User: What surface does this 82-residue minibinder cover on its target, an SRPBCC family protein from Microbacteriaceae?

Target: MSQQLEASAWVPLDTETAFALAHTLGDDRTAWDSEVESRMLIRAHRELGPGAQVFERVGNGRRVIVEVDVWHPGQLSSTKLIKGPWWLAEYGEGWHVRPDEDGSRVTLKLTWRHAAPLFADAASATLRASLREELDRRMADFVVASEDATLVSRVRDRMRSGELAPGARHRERR

Starting binder: HVMTKLEILQKAFKILINSGGTPAENELFAPYDKAAGEVAEDAAGIEDTEEDDPLAEEAAPEGIARLLAIVRELQEENDRLR

Predicted complex (target, then binder):
Amino acid sequence: MSQQLEASAWVPLDTETAFALAHTLGDDRTAWDSEVESRMLIRAHRELGPGAQVFERVGNGRRVIVEVDVWHPGQLSSTKLIKGPWWLAEYGEGWHVRPDEDGSRVTLKLTWRHAAPLFADAASATLRASLREELDRRMADFVVASEDATLVSRVRDRMRSGELAPGARHRERR
Amino acid sequence: HVMTKLEILQKAFKILINSGGTPAENELFAPYDKAAGEVAEDAAGIEDTEEDDPLAEEAAPEGIARLLAIVRELQEENDRLR
């Protein structure tokens, strides 16, 4: 049985910039997202977009490979799990961004289903509580990041150059 | 502060999900863990496919054994409190 959680916040960024910040990778990601130890494109993918695959490791040691499913820059994204811990059958993040006053309303949604063959009720309750804490922390970090002028300027520079993430720098090495 | 059966299972699962990977999982993710530590998160040099992944079925038996070991240890602690 799939479960879901979400958190929403307002940020003082236009929708394009907010969306780009939410999808930062590499050092730009770890600069603000205290949950993330690593988030990077893998399997020869060079930019985010439908079918791109991303490795993520978070602080508690959880590692996943996800694939981008929905990709509408400035508006909506989703991912789906390709590989992860044995106890996780489904996992996905969705970002939704819309204009709101002088900034943007940003919603982060997690969808998951555990694969525990025993103790299903305990697994469901425990995982939900853990992901609630992670989701709230990530959204709080995101709000703080949206107010960091240095980080936001760097994100905007990458948007203008077409290099939204550290993976894009690989092409320049040619 | 004697735990119910459900509380023991919840605590065991919480310990499990915060305990890192099984050996099979560590092997599956080793190239990515290495890339994350060595390069400025540029994984373009990792040219693998899903077909290159170790069989995930090996991770579940190891993971279940770990979970049951945690449950047993917590049950023993709980029994000492009675």
């Amino acid at each position: 049985m799939s479960q879901q959680l979400e958190a929403s916040a307002w940020v003082p960024l236009d929708t394009e910039t907010a969306f780009a910040l939410a999808h930062t990778l590499g050092d730009d990601r770890t600069a603000w997202d205290s949950e993330v130890e690593s988030r990077m494109l893998i399997r020869a993918h060079r930019e985010l977009g439908p079918g791109a695959q991303v490795f993520e490791r978070v602080g508690n040691g959880r590692r996943v490979i996800v694939e981008v499913d929905v990709w509408h820059p400035g508006q909506l994204s989703s991912t789906k799990l390709i590989k992860g811990p044995w106890w996780l059958a489904e996992y996905g993040e969705g970002w939704h961004v819309r204009p709101d006053e002088d900034g943007s309303r940003v919603t982060l949604k997690l969808t998951w289903r555990h694969a525990a063959p025993l103790f299903a009720d305990a697994a469901s309750a425990t995982l939900r509580a853990s992901l609630r804490e992670e989701l709230d922390r990530r959204m709080a970090d995101f709000v703080v990041a949206s107010e960091d002028a240095t980080l936001v300027s760097r994100v905007r520079d990458r948007m203008r150059s077409g290099e939204l993430a550290p993976g894009a720098r690989h092409r320049e090495r040619r | 502060h004697v735990m119910t059966k459900l509380e023991i299972l919840q605590k065991a699962f919480k310990i499990l999900i915060n305990s890192g990977g099984t050996p099979a999982e560590n092997e599956l993710f080793a190239p990515y863990d290495k890339a994350a530590g060595e390069v400025a998160e540029d994984a373009a040099g990792i040219e693998d496919t899903e077909e290159d992944d170790p069989l995930a079925e090996e991770a579940a038996p190891e993971g279940i054994a770990r979970l049951l070991a945690i449950v047993r240890e917590l049950q023993e602690e709980n029994d000492r409190l009675r």

Advisor: The binder's first and third helices cover a largely hydrophobic patch around target W86, W87 and F119. Its second helix crosses strands bearing target M40, F55, R57 and R63, and the following loop runs past target R43. All structures here, and all verdicts of stronger, weaker or unchanged binding, are computed rather than measured.

User: Binder D42 forms a salt bridge with target R173, and A44 touches target H170. True or false: the D42F/A44E variant is predicted to bind less tightly than the start.

Advisor: False; it is predicted to bind more tightly, and becomes the baseline, the design that later edits build on. F42 meets target L41, R46, G167 and A168, while E44 pairs with target R46. Binder E41 and A43 gain backbone hydrogen bonds to target L41, so the edits together probably anchor the loop.

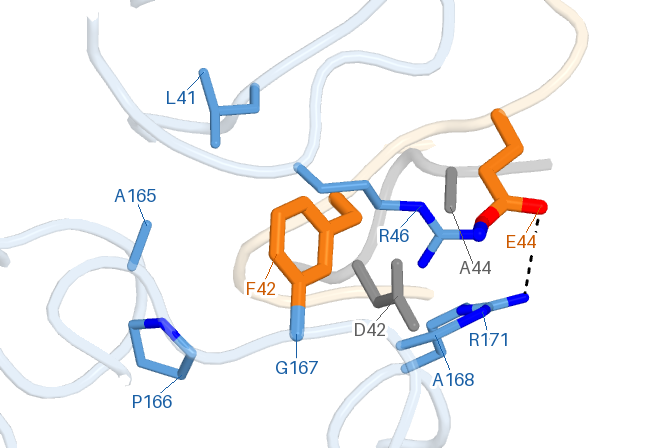
D42F and A44E near target L41 and R46, with old side chains gray, new ones orange and target residues blue. These views use one predicted model apiece and draw its polar contacts as dashes; only those that persist from model to model count as bonds in the text.

User: Binder Q10 touches target A122 and has a backbone hydrogen bond to target T126; E41 contacts target L25 and L41. Would Q10L/E41A bind better or worse than the baseline?

Advisor: Far worse, by prediction, so the baseline stays. The variant cannot be placed reliably on the target, leaving no contacts to explain the drop.

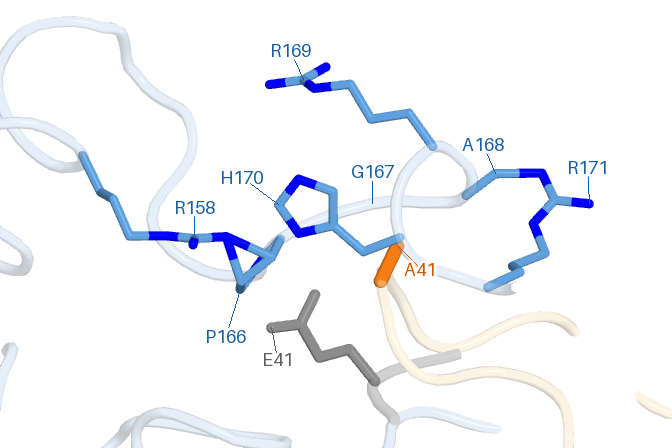
E41A, laid onto the earlier design's pose, near target R158 and P166.

User: Binder L6 touches target A122, K34 has no lasting contact, V39 grazes target M40 and R171, and A60 meets target W86. Is L6E/K34R/V39N/A60K predicted to be the better binder?

Advisor: Yes, predicted better, and all four edits carry forward. N39 hydrogen-bonds to target D27 and T30, K60 lies against target W86 and P117, and E6 and R34 make little or no contact. An amide finding polar partners may explain the gain, though this step isolates no edit.

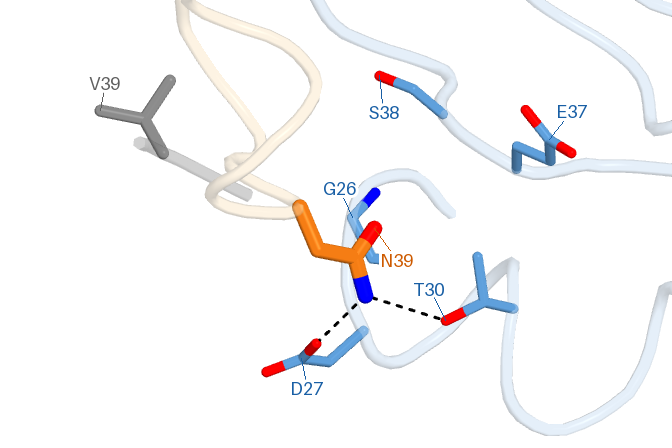
V39N near target D27 and T30, with the old binder laid onto the new pose.

User: Binder I17 rests on target W87; E25 touches target P85 and hydrogen-bonds to the target W86 backbone. Does I17M/E25Y enhance binding?

Advisor: No, it reduces predicted binding and is dropped. M17 reaches target W87 and L127, while Y25 bonds to the target R63 backbone instead. Losing the bond to target W86, and another between binder N18 and target N60, may outweigh the new contacts.

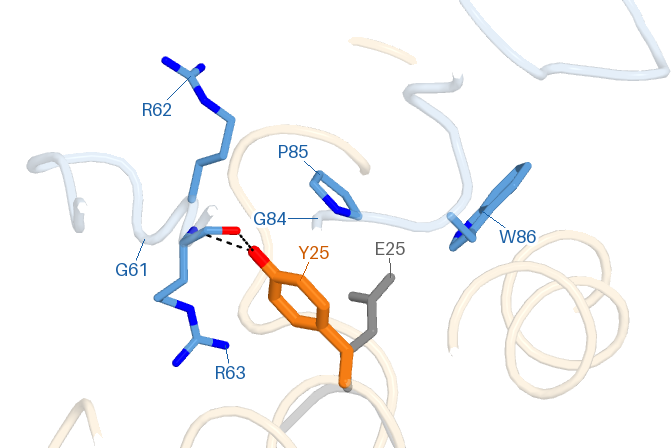
E25Y beside target R63, P85 and W86.

User: Binder K14 leans on target T126, and P54 has no stable contact. True or false: K14S/P54I binds less tightly than the baseline.

Advisor: False; modelled binding is tighter, and both edits join the baseline. S14 only brushes target T126, and I54 has no regular partner. Binder D53 gains a salt bridge to target K83, but contacts at the edited positions don't explain the improvement.

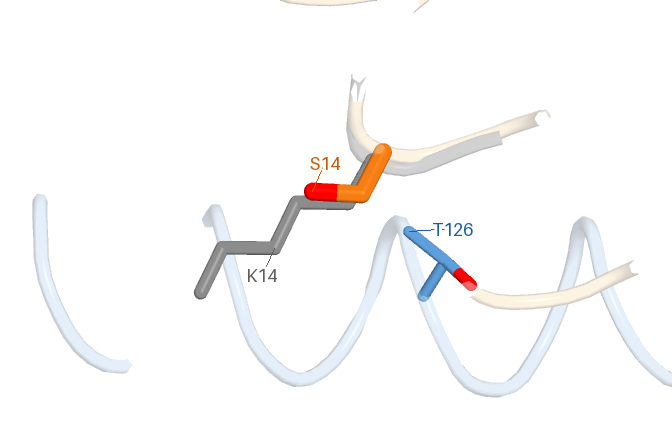
K14S beside target T126.

User: Binder F29 nestles among target F55, R63, I65, K83 and G84; A40 skims target G26, R39 and M40. Would F29T/A40F bind better or worse?

Advisor: Far worse in the predictions, so neither edit stays. T29 keeps target F55 and R63, hydrogen-bonding to the latter, but loses the rest. F40 meets target R169 and R171. Threonine probably cannot fill the ring's space, although A40F may share the blame.

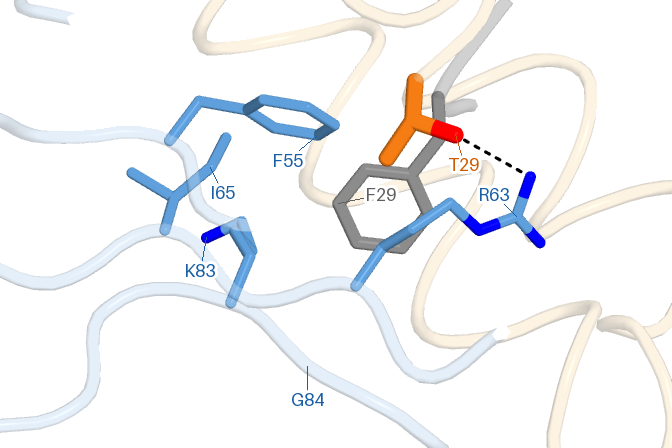
F29T among target F55, R63, I65 and K83.

User: Binder F42 contacts target L41 and R46, and I46 grazes target R43. Is F42D/I46L predicted to be the better binder?

Advisor: No, predicted comparable, so the baseline keeps F42 and I46. D42 still touches target L41; L46 meets target I42 and makes a backbone hydrogen bond to target R43. The ring at binder position 42 seems dispensable, unless L46 compensates for it.

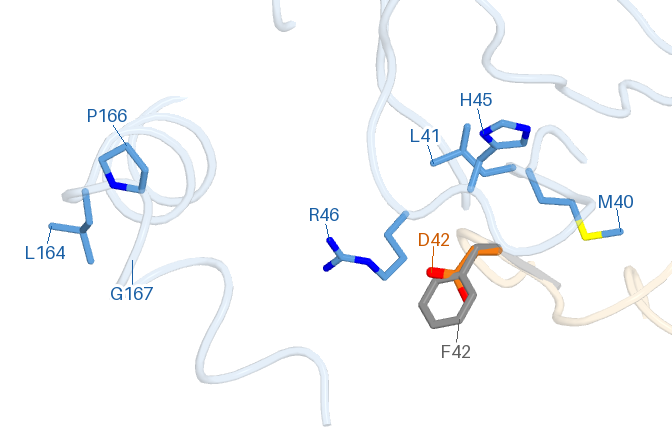
F42D near target L41 and R46.

User: Binder N18 hydrogen-bonds to target N60, and G63 just reaches target W86. Does N18T/G63W enhance binding?

Advisor: No, computed binding falls, and the baseline stands. T18 loses the hydrogen bond. W63 covers target P85, W86 and W87, but binder L16 loses its contact with target W86, and E25 its bond there. The bulky ring may displace useful neighbours.

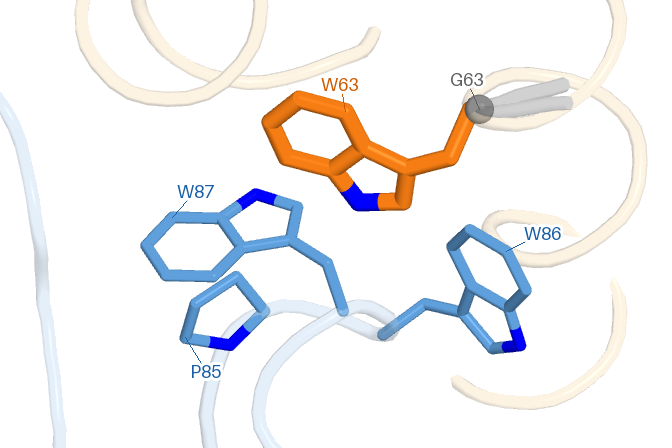
G63W against target P85, W86 and W87.

User: Binder D48 forms a salt bridge with target R43, and L68 touches target L118 and F119. True or false: D48E/L68I binds less tightly.

Advisor: False; predicted binding is roughly equal, and the edits are set aside. The longer E48 pairs with both target R43 and K83, while I68 retains only target L118. Gain and loss may cancel.

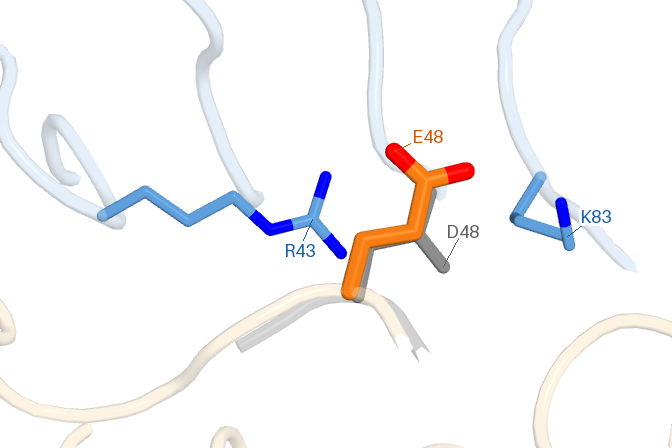
D48E with target R43 and K83.

User: Binder I17 sits against target W87, and A59 brushes target W86. Would I17V/A59K bind better or worse?

Advisor: Worse, as modelled, so neither is kept. V17 still meets target W87, and K59 touches target W86 and bonds to the target G84 backbone. Binder E25 again loses its bond to target W86, and D53 its bridge to target K83, suggesting a disturbed polar network.

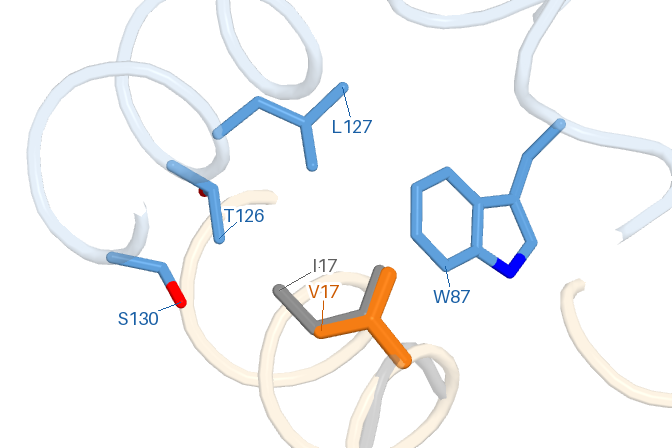
I17V near target W87 and L127.

User: Binder E41 contacts target L25 and L41 and pairs with target R158, but lies near the like-charged target D28. D48 pairs with target R43. Is E41W/D48W predicted to be the better binder?

Advisor: No, predicted comparable; the baseline holds. W41 spreads over target L25 to D28 and L164 to P166, and W48 over target R43, I65, I82 and K83. The broader contact perhaps only repays the lost salt bridges and the hydrogen bonds lost nearby.

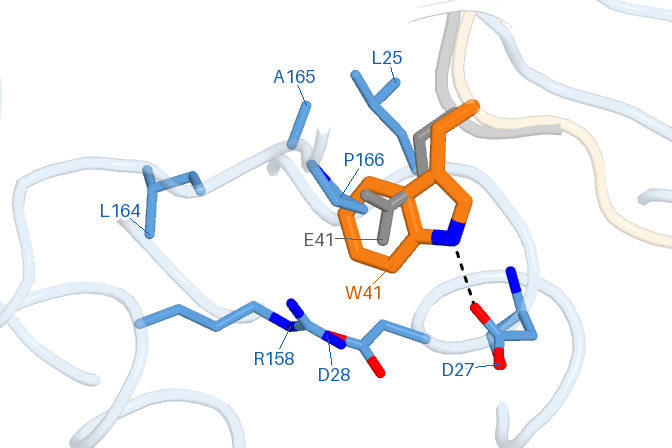
E41W among target L25, D28, R158 and L164.

User: Binder F13 lies on target A116, A123 and T126; A36 lightly contacts target S38, M40, F55 and R57. Does F13M/A36I enhance binding?

Advisor: No, expected binding is essentially unaltered, and neither edit is adopted. M13 touches target W87, A123 and T126, and I36 settles against target S38 and F55. Methionine appears to be an adequate hydrophobic substitute.

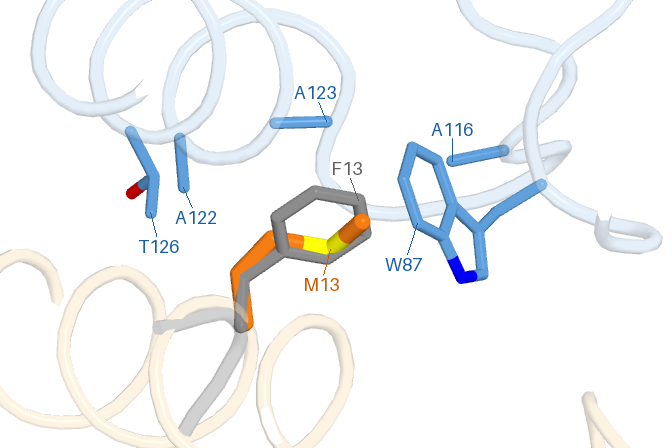
F13M near target W87, A123 and T126.

User: Binder Q10 contacts target A122 and T126, D53 pairs with target K83, and E62 and R66 lack steady partners. True or false: Q10I/D53A/E62Q/R66Q binds less tightly.

Advisor: False; computed binding is about equal, leaving the baseline unchanged. I10 preserves both contacts, including the backbone hydrogen bond, while the other three make no lasting contact. Neither the glutamine side chain at binder position 10 nor the D53 salt bridge seems essential.

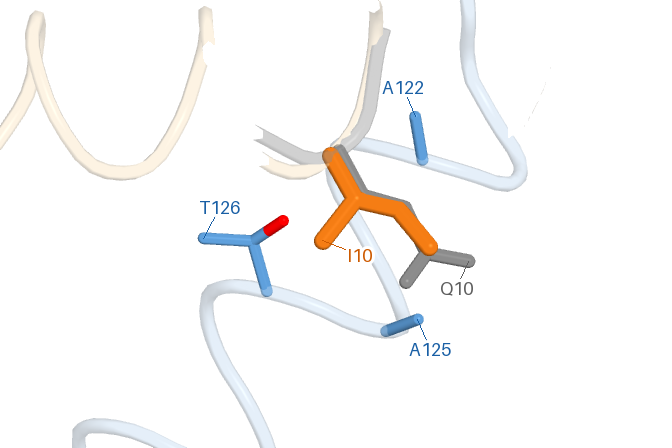
Q10I beside target A122 and T126.

User: Binder A35 touches target M40, and E38 grazes target R169 and R171. Would A35L/E38F bind better or worse?

Advisor: Neither; the prediction is about the same, so the baseline remains. L35 adds target H170, and F38 meets target A168. Extra contact with this stretch near the target's C-terminus apparently adds little.

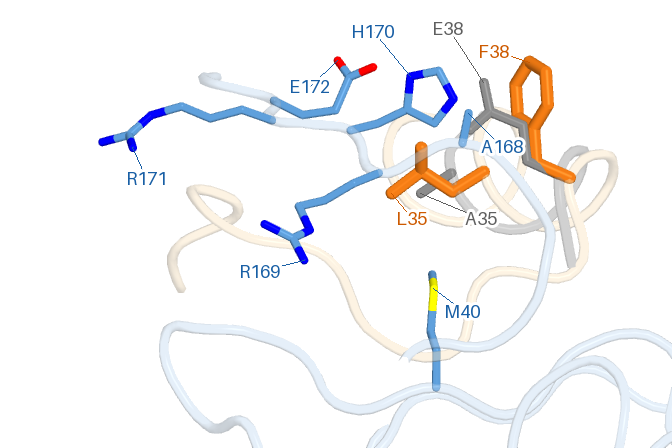
E38F and A35L near target M40, A168 and H170.

User: Binder A35 rests on target M40, and E41 engages target L25, L41 and R158. Is A35V/E41A predicted to be the better binder?

Advisor: No, predicted comparable, and it is not carried forward. V35 adds target H170. A41 keeps the backbone bond to target L41, shedding both the salt bridge and the repulsion from target D28. E41A alone is therefore unlikely to explain the large drop it showed with Q10L.

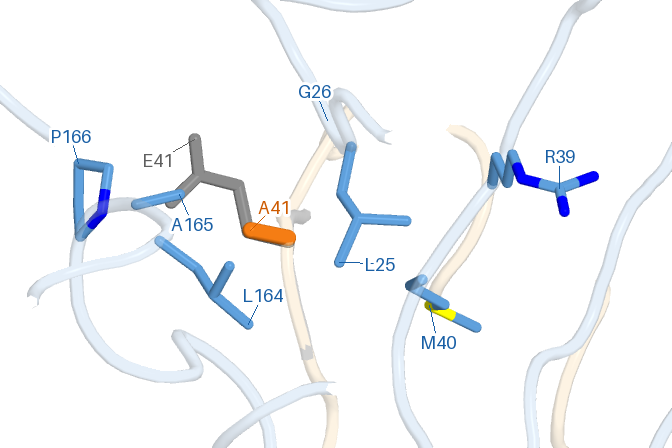
E41A near target L25 and A165.

User: Binder Q10 meets target A122 and T126, D53 pairs with target K83, and T22 and A59 skim target W86. Does Q10S/T22I/D53G/A59M enhance binding?

Advisor: No, it lowers predicted binding and is discarded. I22 and M59 both lie against target W86, but S10 loses the backbone bond and most contact, and G53 has no partner. Serine may be too small, and glycine may loosen its helix; this step cannot separate the effects.

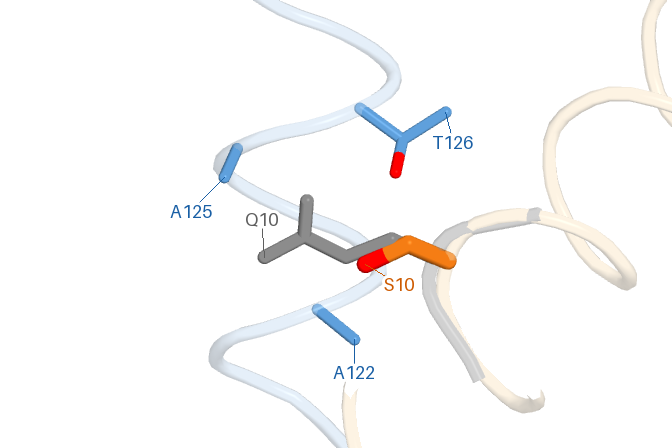
Q10S beside target A122 and T126.

User: Which design is best overall?

Advisor: The one carrying L6E, K14S, K34R, V39N, D42F, A44E, P54I and A60K. It is predicted to bind far better than the start, with a confidently modelled interface.

Final binder: HVMTKEEILQKAFSILINSGGTPAENELFAPYDRAAGENAEFAEGIEDTEEDDILAEEAKPEGIARLLAIVRELQEENDRLR

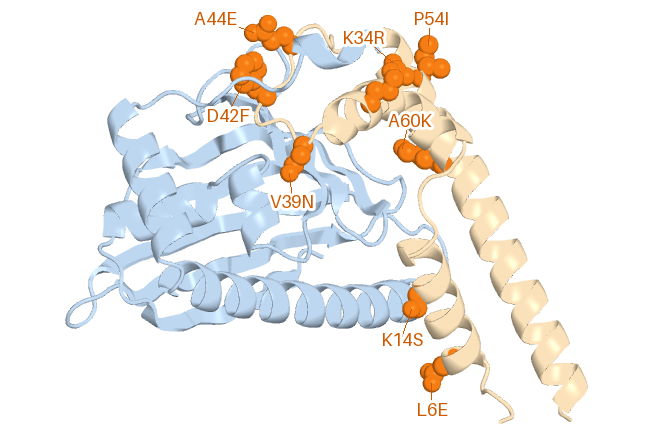
The final complex, with the target pale blue, the binder pale orange and side chains that differ from the start as orange spheres.

User: What does this target want from a binder?

Advisor: The predictions favor hydrophobic side chains at binder positions 9, 13, 16, 17, 64, 67 and 68, covering the patch around target W86, W87 and F119. On the strands, they favor aromatic binder F29 and Y32 over target F55 and I65, with acidic D33 facing target R57 and R63. Several of these positions are never edited, so their roles rest on modelled contacts alone.

In the binder loop, the favored design has polar N39 for target D27 and T30, acidic E44 for target R46, and backbone bonds to target L41. Binder positions 35, 41, 42 and 48 appear tolerant.

The predictions argue against shrinking binder F29 or disturbing the bonds from binder E25 to target W86 and binder N18 to target N60. Binder position 10 accepts isoleucine, whereas variants with leucine or serine fare worse. Each warning comes from combined edits, but together they suggest that preserving these anchors matters more than adding bulk.